# A nanobody against a DUF4333 protein

A tyrosine on one strand of the target offers a binder both an aromatic face and a hydrogen-bonding hydroxyl, in a site that mixes hydrophobic side chains with acidic loops. The target is a DUF4333 domain-containing protein from Microbacteriaceae, and the binder is a 124-residue nanobody. All structures and outcomes here are computed predictions, plausible but untested by experiment.

Target sequence: MQQRTTTTLATLTATIALAVTLSGCTVTTSTSTASSSRTVTPEAFEQVVVDALADISDATPEVDCGEDDIAIEDGAEVHCDVNTAGYDVVYDSVSTISTDGGDEYHVDVEVADQPKG

Starting nanobody: QVQLVESGGGLVQAGGSLRLSCAASRRIDDFYNMAWFRQAPGKEREFVAKILIPLGLKTYGDSVKGRFTISRDKGKNTVYLQMDSLKPEDTAVYYCAARTRGGSGLDPEGYDYWGQGTQVTVSS

Computed backbone of the complex, before any changes:
């Protein structure tokens, strides 16, 4: 669809974004586009922080890094709120990013020694 | 008032293991964290390990990282220190501590409550 048809569009196109899920047979052809932007969504970054904390925690952490995309720059520090379900306390954390400029990055997470506020 | 009671200390050969327990007289959920410190004769009290009680996050002193594991059982109001690959240098009195206030969790001065200590002796 998408362009799956030279159907004029209703130009319409775009509204989409979804194919991803299926699983899609998609794999497709794309062509694309190389963006040099090195950002990740806060949800993706949050998952990296959750995974790092799980190695040193016996609880399930919940992490909130805000709503803005996060630039992946070597040495950058990202603050995220950390809590555990069932407790009414929130901790600040600082994730320090390291990268050599490629597509991979690593984070070192340090959690404050006492709750915020 | 809070009482912390350590148990599990003793004599063990180098390379062996011990598990220390620290039972608290009230819910450990009331603390910011609990910790183990140790003191060898003639030395200052040294940080060994701590666990932030709400998050379950564990921090270790450099000399014990990889060999010791702190853990908690909230249902028993108890924190444990599993000590593996013990060395003669680990010989000390081990103290359990808890804090309910701000300050550093790595310094003894940040802790409100202390146990009486349990002796661990590692023979070569």
């Amino acid at each position: 669809m998408q362009q799956r048809t030279t159907t004029t569009l209703a130009t319409l196109t775009a509204t989409i974004a979804l194919a991803v899920t299926l699983s899609g047979c998609t794999v497709t052809t794309s062509t694309s586009t190389a963006s040099s932007s090195r950002t990740v969504t806060p949800e993706a970054f949050e998952q990296v922080v959750v995974d790092a904390l799980a190695d040193i925690s016996d609880a399930t952490p919940e992490v909130d890094c805000g709503e803005d995309d996060i630039a992946i720059e070597d040495g950058a520090e990202v603050h995220c709120d950390v809590n555990t379900a069932g407790y009414d306390v929130v901790y600040d954390s600082v994730s320090t990013i390291s990268t050599d400029g490629g597509d991979e990055y690593h984070v070192d997470v340090e959690v404050a020694d006492q709750p915020k506020g | 008032q809070v009482q912390l009671v350590e148990s599990g200390g003793g004599l063990v050969q180098a390379g062996g293991s011990l598990r220390l327990s620290c039972a608290a007289s009230r819910r450990i959920d009331d603390f910011y964290n609990m910790a183990w410190f140790r003191q060898a004769p003639g030395k200052e009290r040294e940080f060994v390990a701590k666990i932030l009680i709400p998050l379950g996050l564990k921090t270790y002193g450099d000399s014990v990282k990889g060999r010791f594991t702190i853990s908690r059982d909230k249902g028993k109001n108890t924190v444990y220190l599993q000590m593996d690959s013990l060395k003669p240098e680990d010989t000390a009195v081990y103290y359990c501590a808890a804090r309910t206030r701000g300050g550093s969790g790595l310094d003894p001065e940040g802790y409100d409550y202390w146990g009486q200590g349990t002796q661990v002796t590692v023979s070569s």

Residues are numbered sequentially along each chain, not by an antibody scheme. Each mutant is made from, and compared with, the working design, meaning the best so far.

## The CDR loops around the target's Tyr91 and Asp113

Binder Leu55, in CDR2, rests against the target's Val82, Asn83 and Tyr91, and its backbone hydrogen-bonds to Ser57. Does changing leucine 55 to phenylalanine strengthen predicted binding?

Prediction: No, binding gets weaker. The mutant has no reliable placement on the target, perhaps because a rigid ring fits poorly where leucine sits.

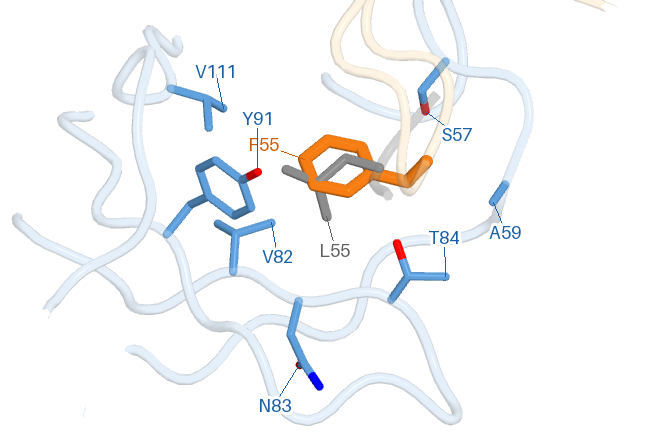
Leucine 55 to phenylalanine, with the old side chain gray, the new one orange and target residues, including Val82, Asn83 and Tyr91, blue. Each close-up shows one of several predicted models, with close polar atoms joined by dashes; the text goes by what most predictions agree on, which may be fewer bonds.

Binder Leu52, also in CDR2, only grazes the target's Tyr91, Ala112 and Asp113. Would changing leucine 52 to alanine strengthen the modelled grip?

Prediction: No, it weakens the grip. No clear binding arrangement emerges, suggesting that the longer side chain fills useful space or supports its loop.

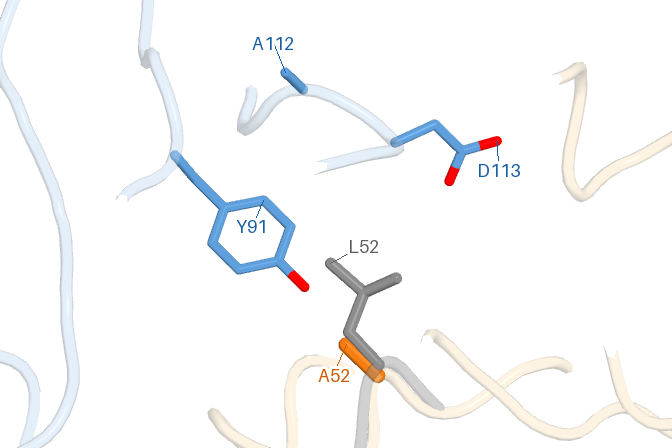
Leucine 52 to alanine, overlaid on the earlier pose beside target Tyr91, Ala112 and Asp113.

Binder Tyr32, in CDR1, lies against the target's Gln114 and Pro115. If we change tyrosine 32 to valine, do we lose predicted affinity?

Prediction: Yes, affinity falls. The complex becomes uncertain, and valine is probably too short and nonpolar to replace the tyrosine.

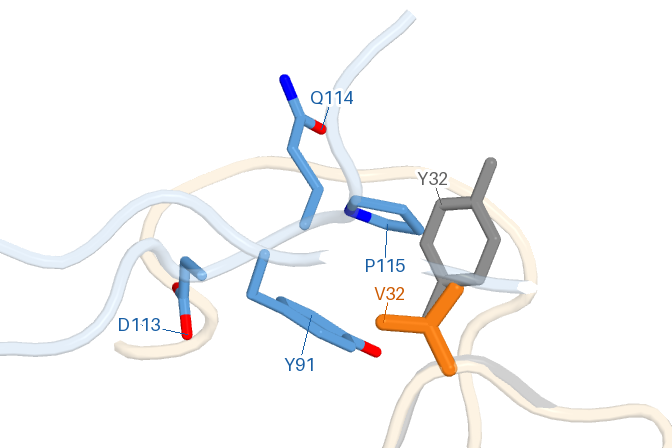
Tyrosine 32 to valine, overlaid on the earlier pose beside target Tyr91, Gln114 and Pro115.

Binder Leu106, in CDR3, just brushes the target's Asp113. With leucine 106 changed to arginine, is computed binding tightened or loosened?

Prediction: Loosened, by the look of it. Arginine could in principle pair with aspartate, but no dependable pose appears. Leucine's faint contact does not explain the loss.

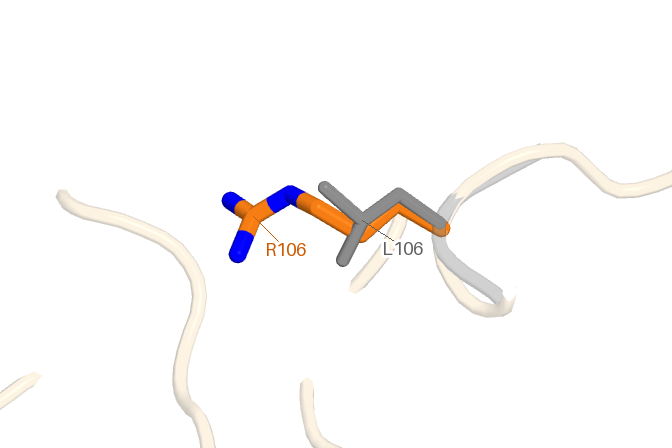
Leucine 106 to arginine, overlaid on the earlier pose, with no target residue near enough to draw.

Binder Leu52 skims the target's Tyr91, Ala112 and Asp113, while binder Arg101, in CDR3, has no steady partner. Does changing leucine 52 to methionine and arginine 101 to glycine strengthen predicted binding?

Prediction: Yes, it strengthens binding greatly, and both substitutions enter the working design. Met52 settles against the target's Tyr91, and Gly101 lightly touches its Gln114. Flexible, sulfur-containing methionine often suits aromatic rings, and glycine may let CDR3 relax, but the two effects cannot be separated here.

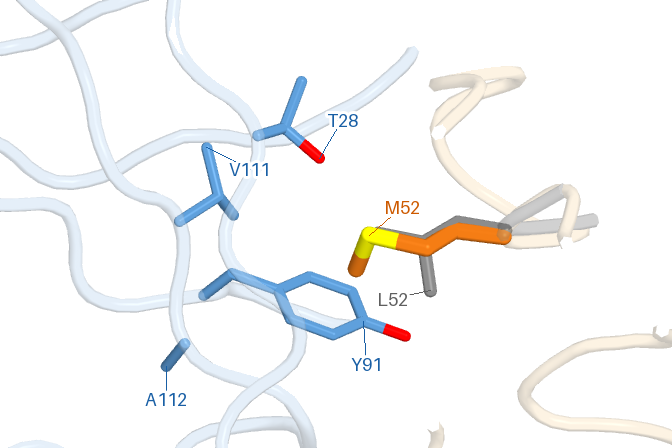
Leucine 52 to methionine, with the old binder overlaid on the new pose beside target Tyr91, Val111 and Ala112.

## The target's strands and neighbouring loops

Binder Leu55 still sits against the target's Val82, Asn83 and Tyr91. Would changing leucine 55 to arginine strengthen the modelled grip?

Prediction: No, it weakens the grip severely. The nanobody finds no convincing position, plausibly because a long, charged side chain is costly to bury in this largely hydrophobic patch.

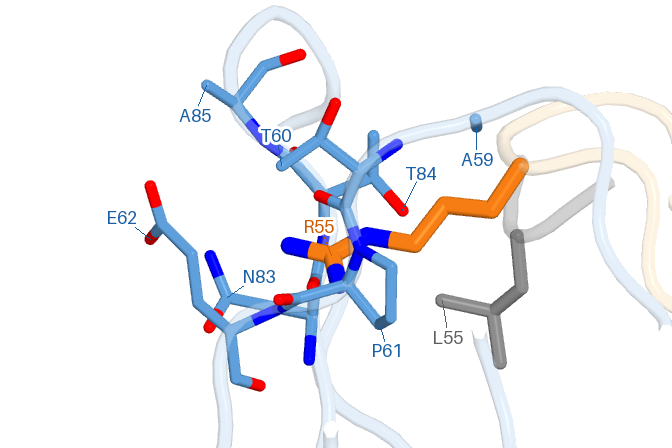
Leucine 55 to arginine, overlaid on the earlier pose near target Glu62, Asn83 and Thr84.

Binder Ile53, in CDR2, barely reaches the target's Tyr87, while binder Leu55 occupies the patch just described. If we change isoleucine 53 to phenylalanine and leucine 55 to histidine, do we lose predicted affinity?

Prediction: Yes, affinity falls. His55 keeps the target's Ser57 and Tyr91 but loses Val82 and Asn83. Binder Pro54 also loses its backbone hydrogen bond to target Thr84 and its packing with Tyr91. In exchange, the Phe53 backbone bonds to target Tyr91, and binder Met52 and Arg72 meet target Asp113 and Asp58, respectively. The losses seem to outweigh these gains, though neither substitution can be blamed alone.

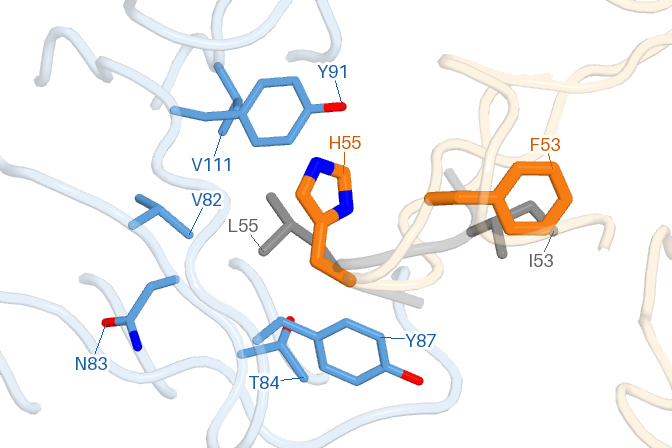
Isoleucine 53 to phenylalanine and leucine 55 to histidine, with target Val82, Asn83, Tyr87 and Tyr91.

Binder Tyr32 still leans on the target's Gln114 and Pro115. With tyrosine 32 changed to phenylalanine, is computed binding tightened or loosened?

Prediction: Loosened, and by a lot. No trustworthy pose remains. Only the hydroxyl is removed, so polarity on this ring appears to matter, although tyrosine's contacts do not show why.

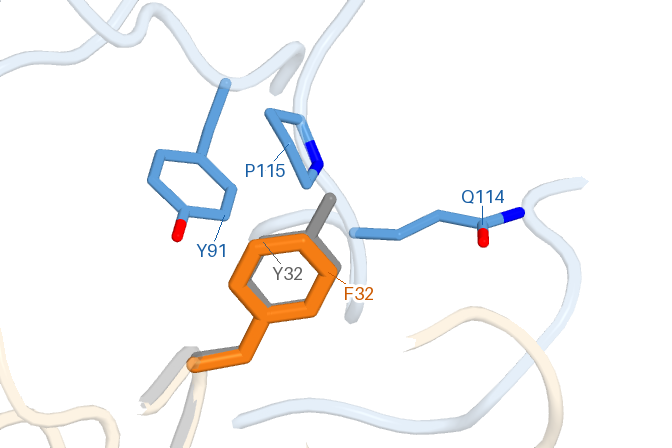
Tyrosine 32 to phenylalanine, with target Tyr91, Gln114 and Pro115.

At that same contact with the target's Gln114 and Pro115, does changing the binder's tyrosine 32 to histidine strengthen predicted binding?

Prediction: Yes, it strengthens binding, and His32 joins the working design. It packs against the target's Tyr91 and hydrogen-bonds to both that residue and the Asp113 backbone. Binder Arg72 gains packing with target Asp58, while binder Arg99 gives up its hold on Asp113, salt bridge included. A ring that can hydrogen-bond seems to suit position 32, which would account for the losses with valine and phenylalanine.

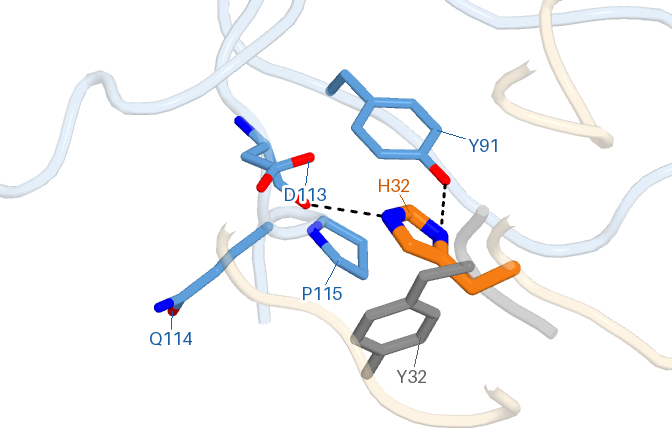
Tyrosine 32 to histidine, with target Tyr91, Asp113, Gln114 and Pro115.

Binder Leu55 meets the target's Ser57 through its backbone and nestles against Val82, Asn83 and Tyr91. Would changing leucine 55 to serine strengthen the modelled grip?

Prediction: No, it weakens the grip sharply. The binding mode is unresolved. Serine offers the same backbone, so the likely cause is lost hydrophobic packing.

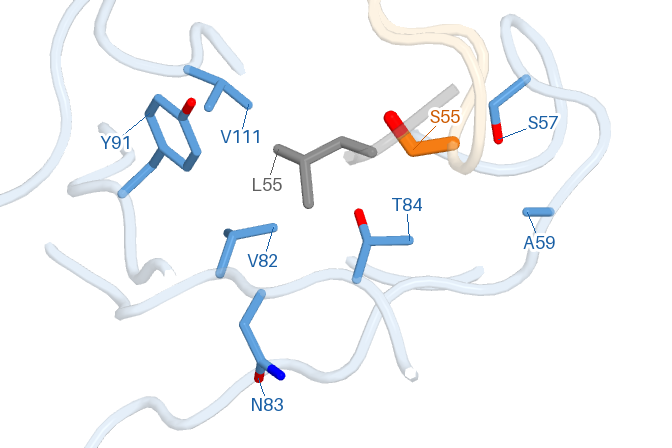
Leucine 55 to serine, with target Ser57, Val82, Asn83 and Tyr91.

Binder Ser104, in CDR3, makes only glancing contact with the target's Asp113. If we change serine 104 to tryptophan, do we lose predicted affinity?

Prediction: Yes, affinity falls. Trp104 touches the same aspartate just as faintly, so its bulk adds no evident packing. The contacts leave the decline unexplained.

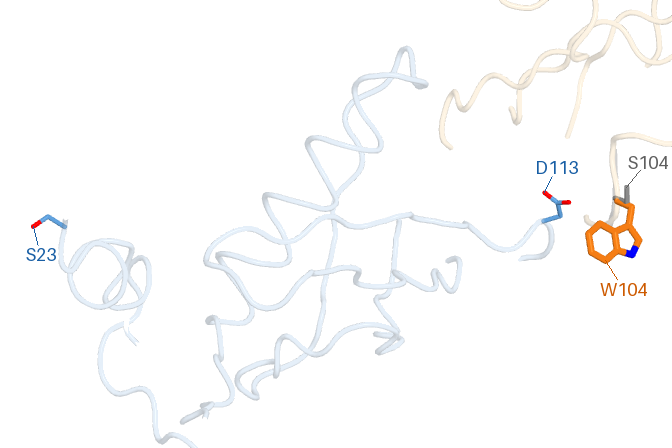
Serine 104 to tryptophan, with target Ser23 and Asp113.

Binder Pro54, in CDR2, lies against the target's Tyr87, Val89 and Tyr91 and bonds through its backbone to Thr84, while binder Ser104 grazes target Asp113. With proline 54 changed to leucine and serine 104 to arginine, is computed binding tightened or loosened?

Prediction: Much loosened, by the look of it. Leu54 loses target Tyr91 but keeps its other partners, and Arg104 forms no salt bridge with target Asp113. Binder Asp29 and Arg72 stop packing against target Tyr87 and Asp58, respectively. Proline's rigidity may help shape CDR2, but either substitution could be responsible.

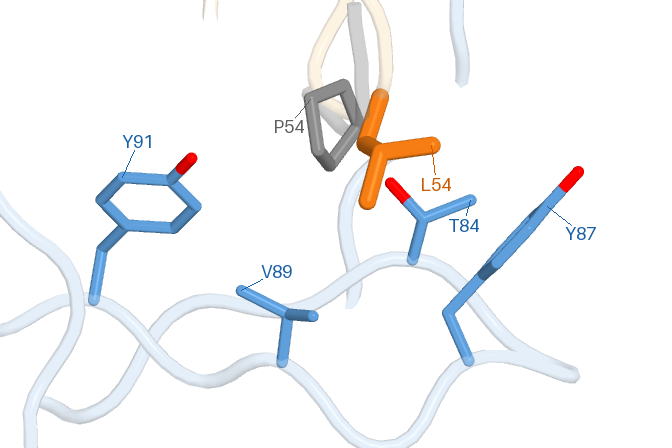
Proline 54 to leucine, with target Thr84, Tyr87, Val89 and Tyr91.

## CDR2 by the target's helix and the loop after it

Binder Leu57 tucks against the target's Ile56, Ser57 and Val111. Does changing leucine 57 to asparagine strengthen predicted binding?

Prediction: No, binding gets far weaker. No well-defined complex forms. Asparagine is similar in size, but its polar amide is probably a poor partner for isoleucine and valine.

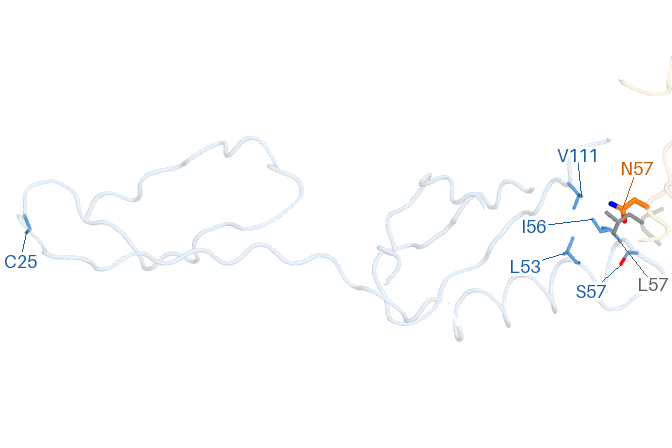
Leucine 57 to asparagine, with target Leu53, Ile56, Ser57 and Val111.

Binder Gly56 hydrogen-bonds to the target's Asp58, backbone to backbone. Would changing glycine 56 to glutamate strengthen the modelled grip?

Prediction: No, it weakens the grip greatly. The nanobody cannot be placed with confidence. A side chain may crowd this close approach or strain the turn, and a negative charge may repel the aspartate.

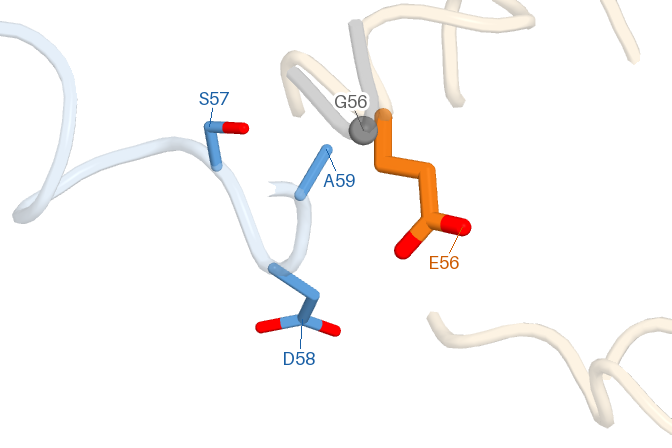
Glycine 56 to glutamate, with target Ser57, Asp58 and Ala59.

Binder Lys58 pairs its backbone with that of the target's Ile56 and lies against target Asp58. If we change lysine 58 to leucine, do we lose predicted affinity?

Prediction: No, we gain it, and the working design takes on Leu58. The backbone bond survives, the packing with target Asp58 goes, and binder Gly56 adds a backbone hydrogen bond to target Ser57. Target Asp113 loses its hydrogen bond from binder His32 and its salt bridge with binder Lys50. Leucine may seat CDR2 better, though these mixed changes explain the gain only partly.

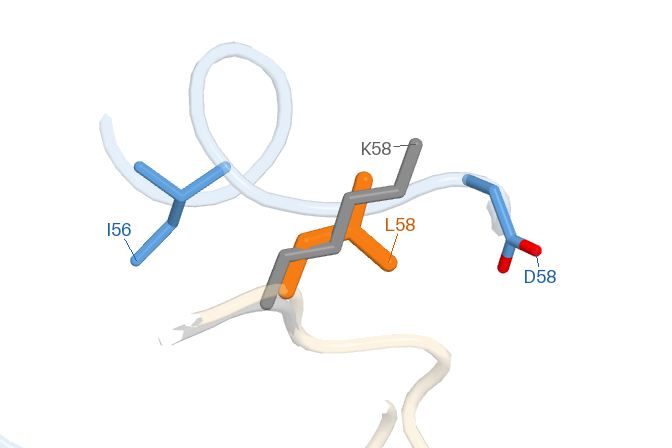
Lysine 58 to leucine, with target Ile56 and Asp58.

Binder Leu55 covers the target's Val82, Asn83 and Tyr91, and binder Leu58 holds the backbone of target Ile56. With leucine 55 changed to valine and leucine 58 to valine, is computed binding tightened or loosened?

Prediction: Loosened drastically, it appears. There is no settled pose to inspect. Valine may be too short at position 55, consistent with that position's other losses, but the substitution at 58 could also contribute.

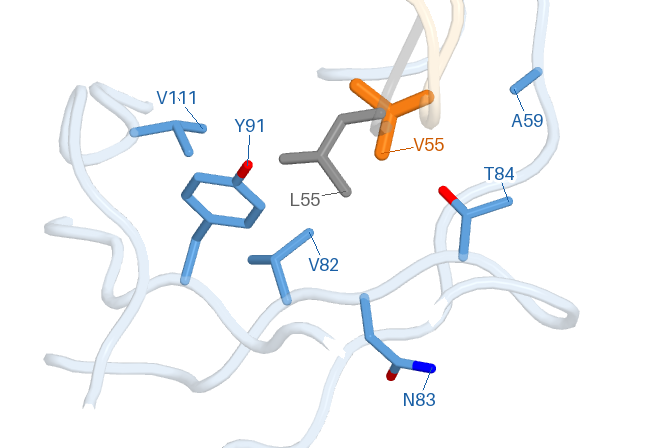
Leucine 55 to valine, overlaid on the earlier pose beside target Val82, Asn83 and Tyr91.

## The whole interface

The best design carries tyrosine 32 to histidine, leucine 52 to methionine, lysine 58 to leucine and arginine 101 to glycine. It has a confidently modelled interface and is predicted to bind far better than the starting nanobody.

Final sequence: QVQLVESGGGLVQAGGSLRLSCAASRRIDDFHNMAWFRQAPGKEREFVAKIMIPLGLLTYGDSVKGRFTISRDKGKNTVYLQMDSLKPEDTAVYYCAARTGGGSGLDPEGYDYWGQGTQVTVSS

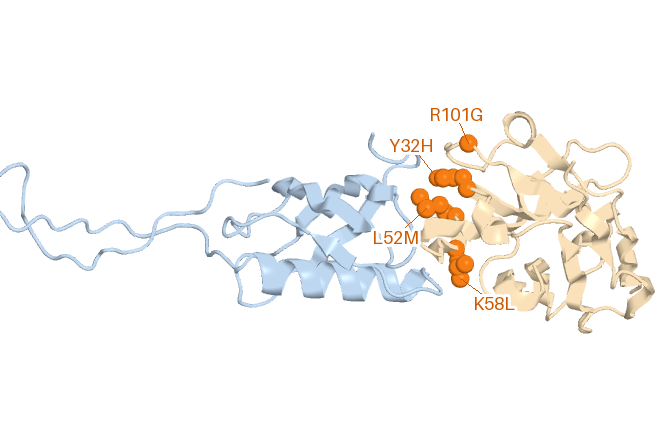
The final complex, with the target pale blue, the binder pale orange and side chains that differ from the start as orange spheres.

The predictions favor a hydrophobic CDR2 at the centre of the interface. Binder Met52, Pro54 and Leu55 gather around the target's Tyr91, joined from CDR1 by a polar ring at position 32, where histidine does best of those tried. Binder position 55 appears to need leucine's size and shape, and position 57 a nonpolar side chain facing the target's Ile56 and Val111. Binder Gly56 and Leu58 supply backbone hydrogen bonds to target residues 56 to 58. At the edges, binder Asp29 bonds to target Tyr87, binder Arg72 forms a salt bridge with target Asp58, and the CDR3 backbone meets target Asp113.

The predictions support Met52 and Gly101 as a pair, and they tolerate the loss of salt bridges to the target's Asp113. In the binder, they disfavor alanine at 52, a purely hydrophobic residue at 32, aromatic, charged or small polar residues at 55, glutamate at 56, asparagine at 57, tryptophan at 104 and arginine at 106.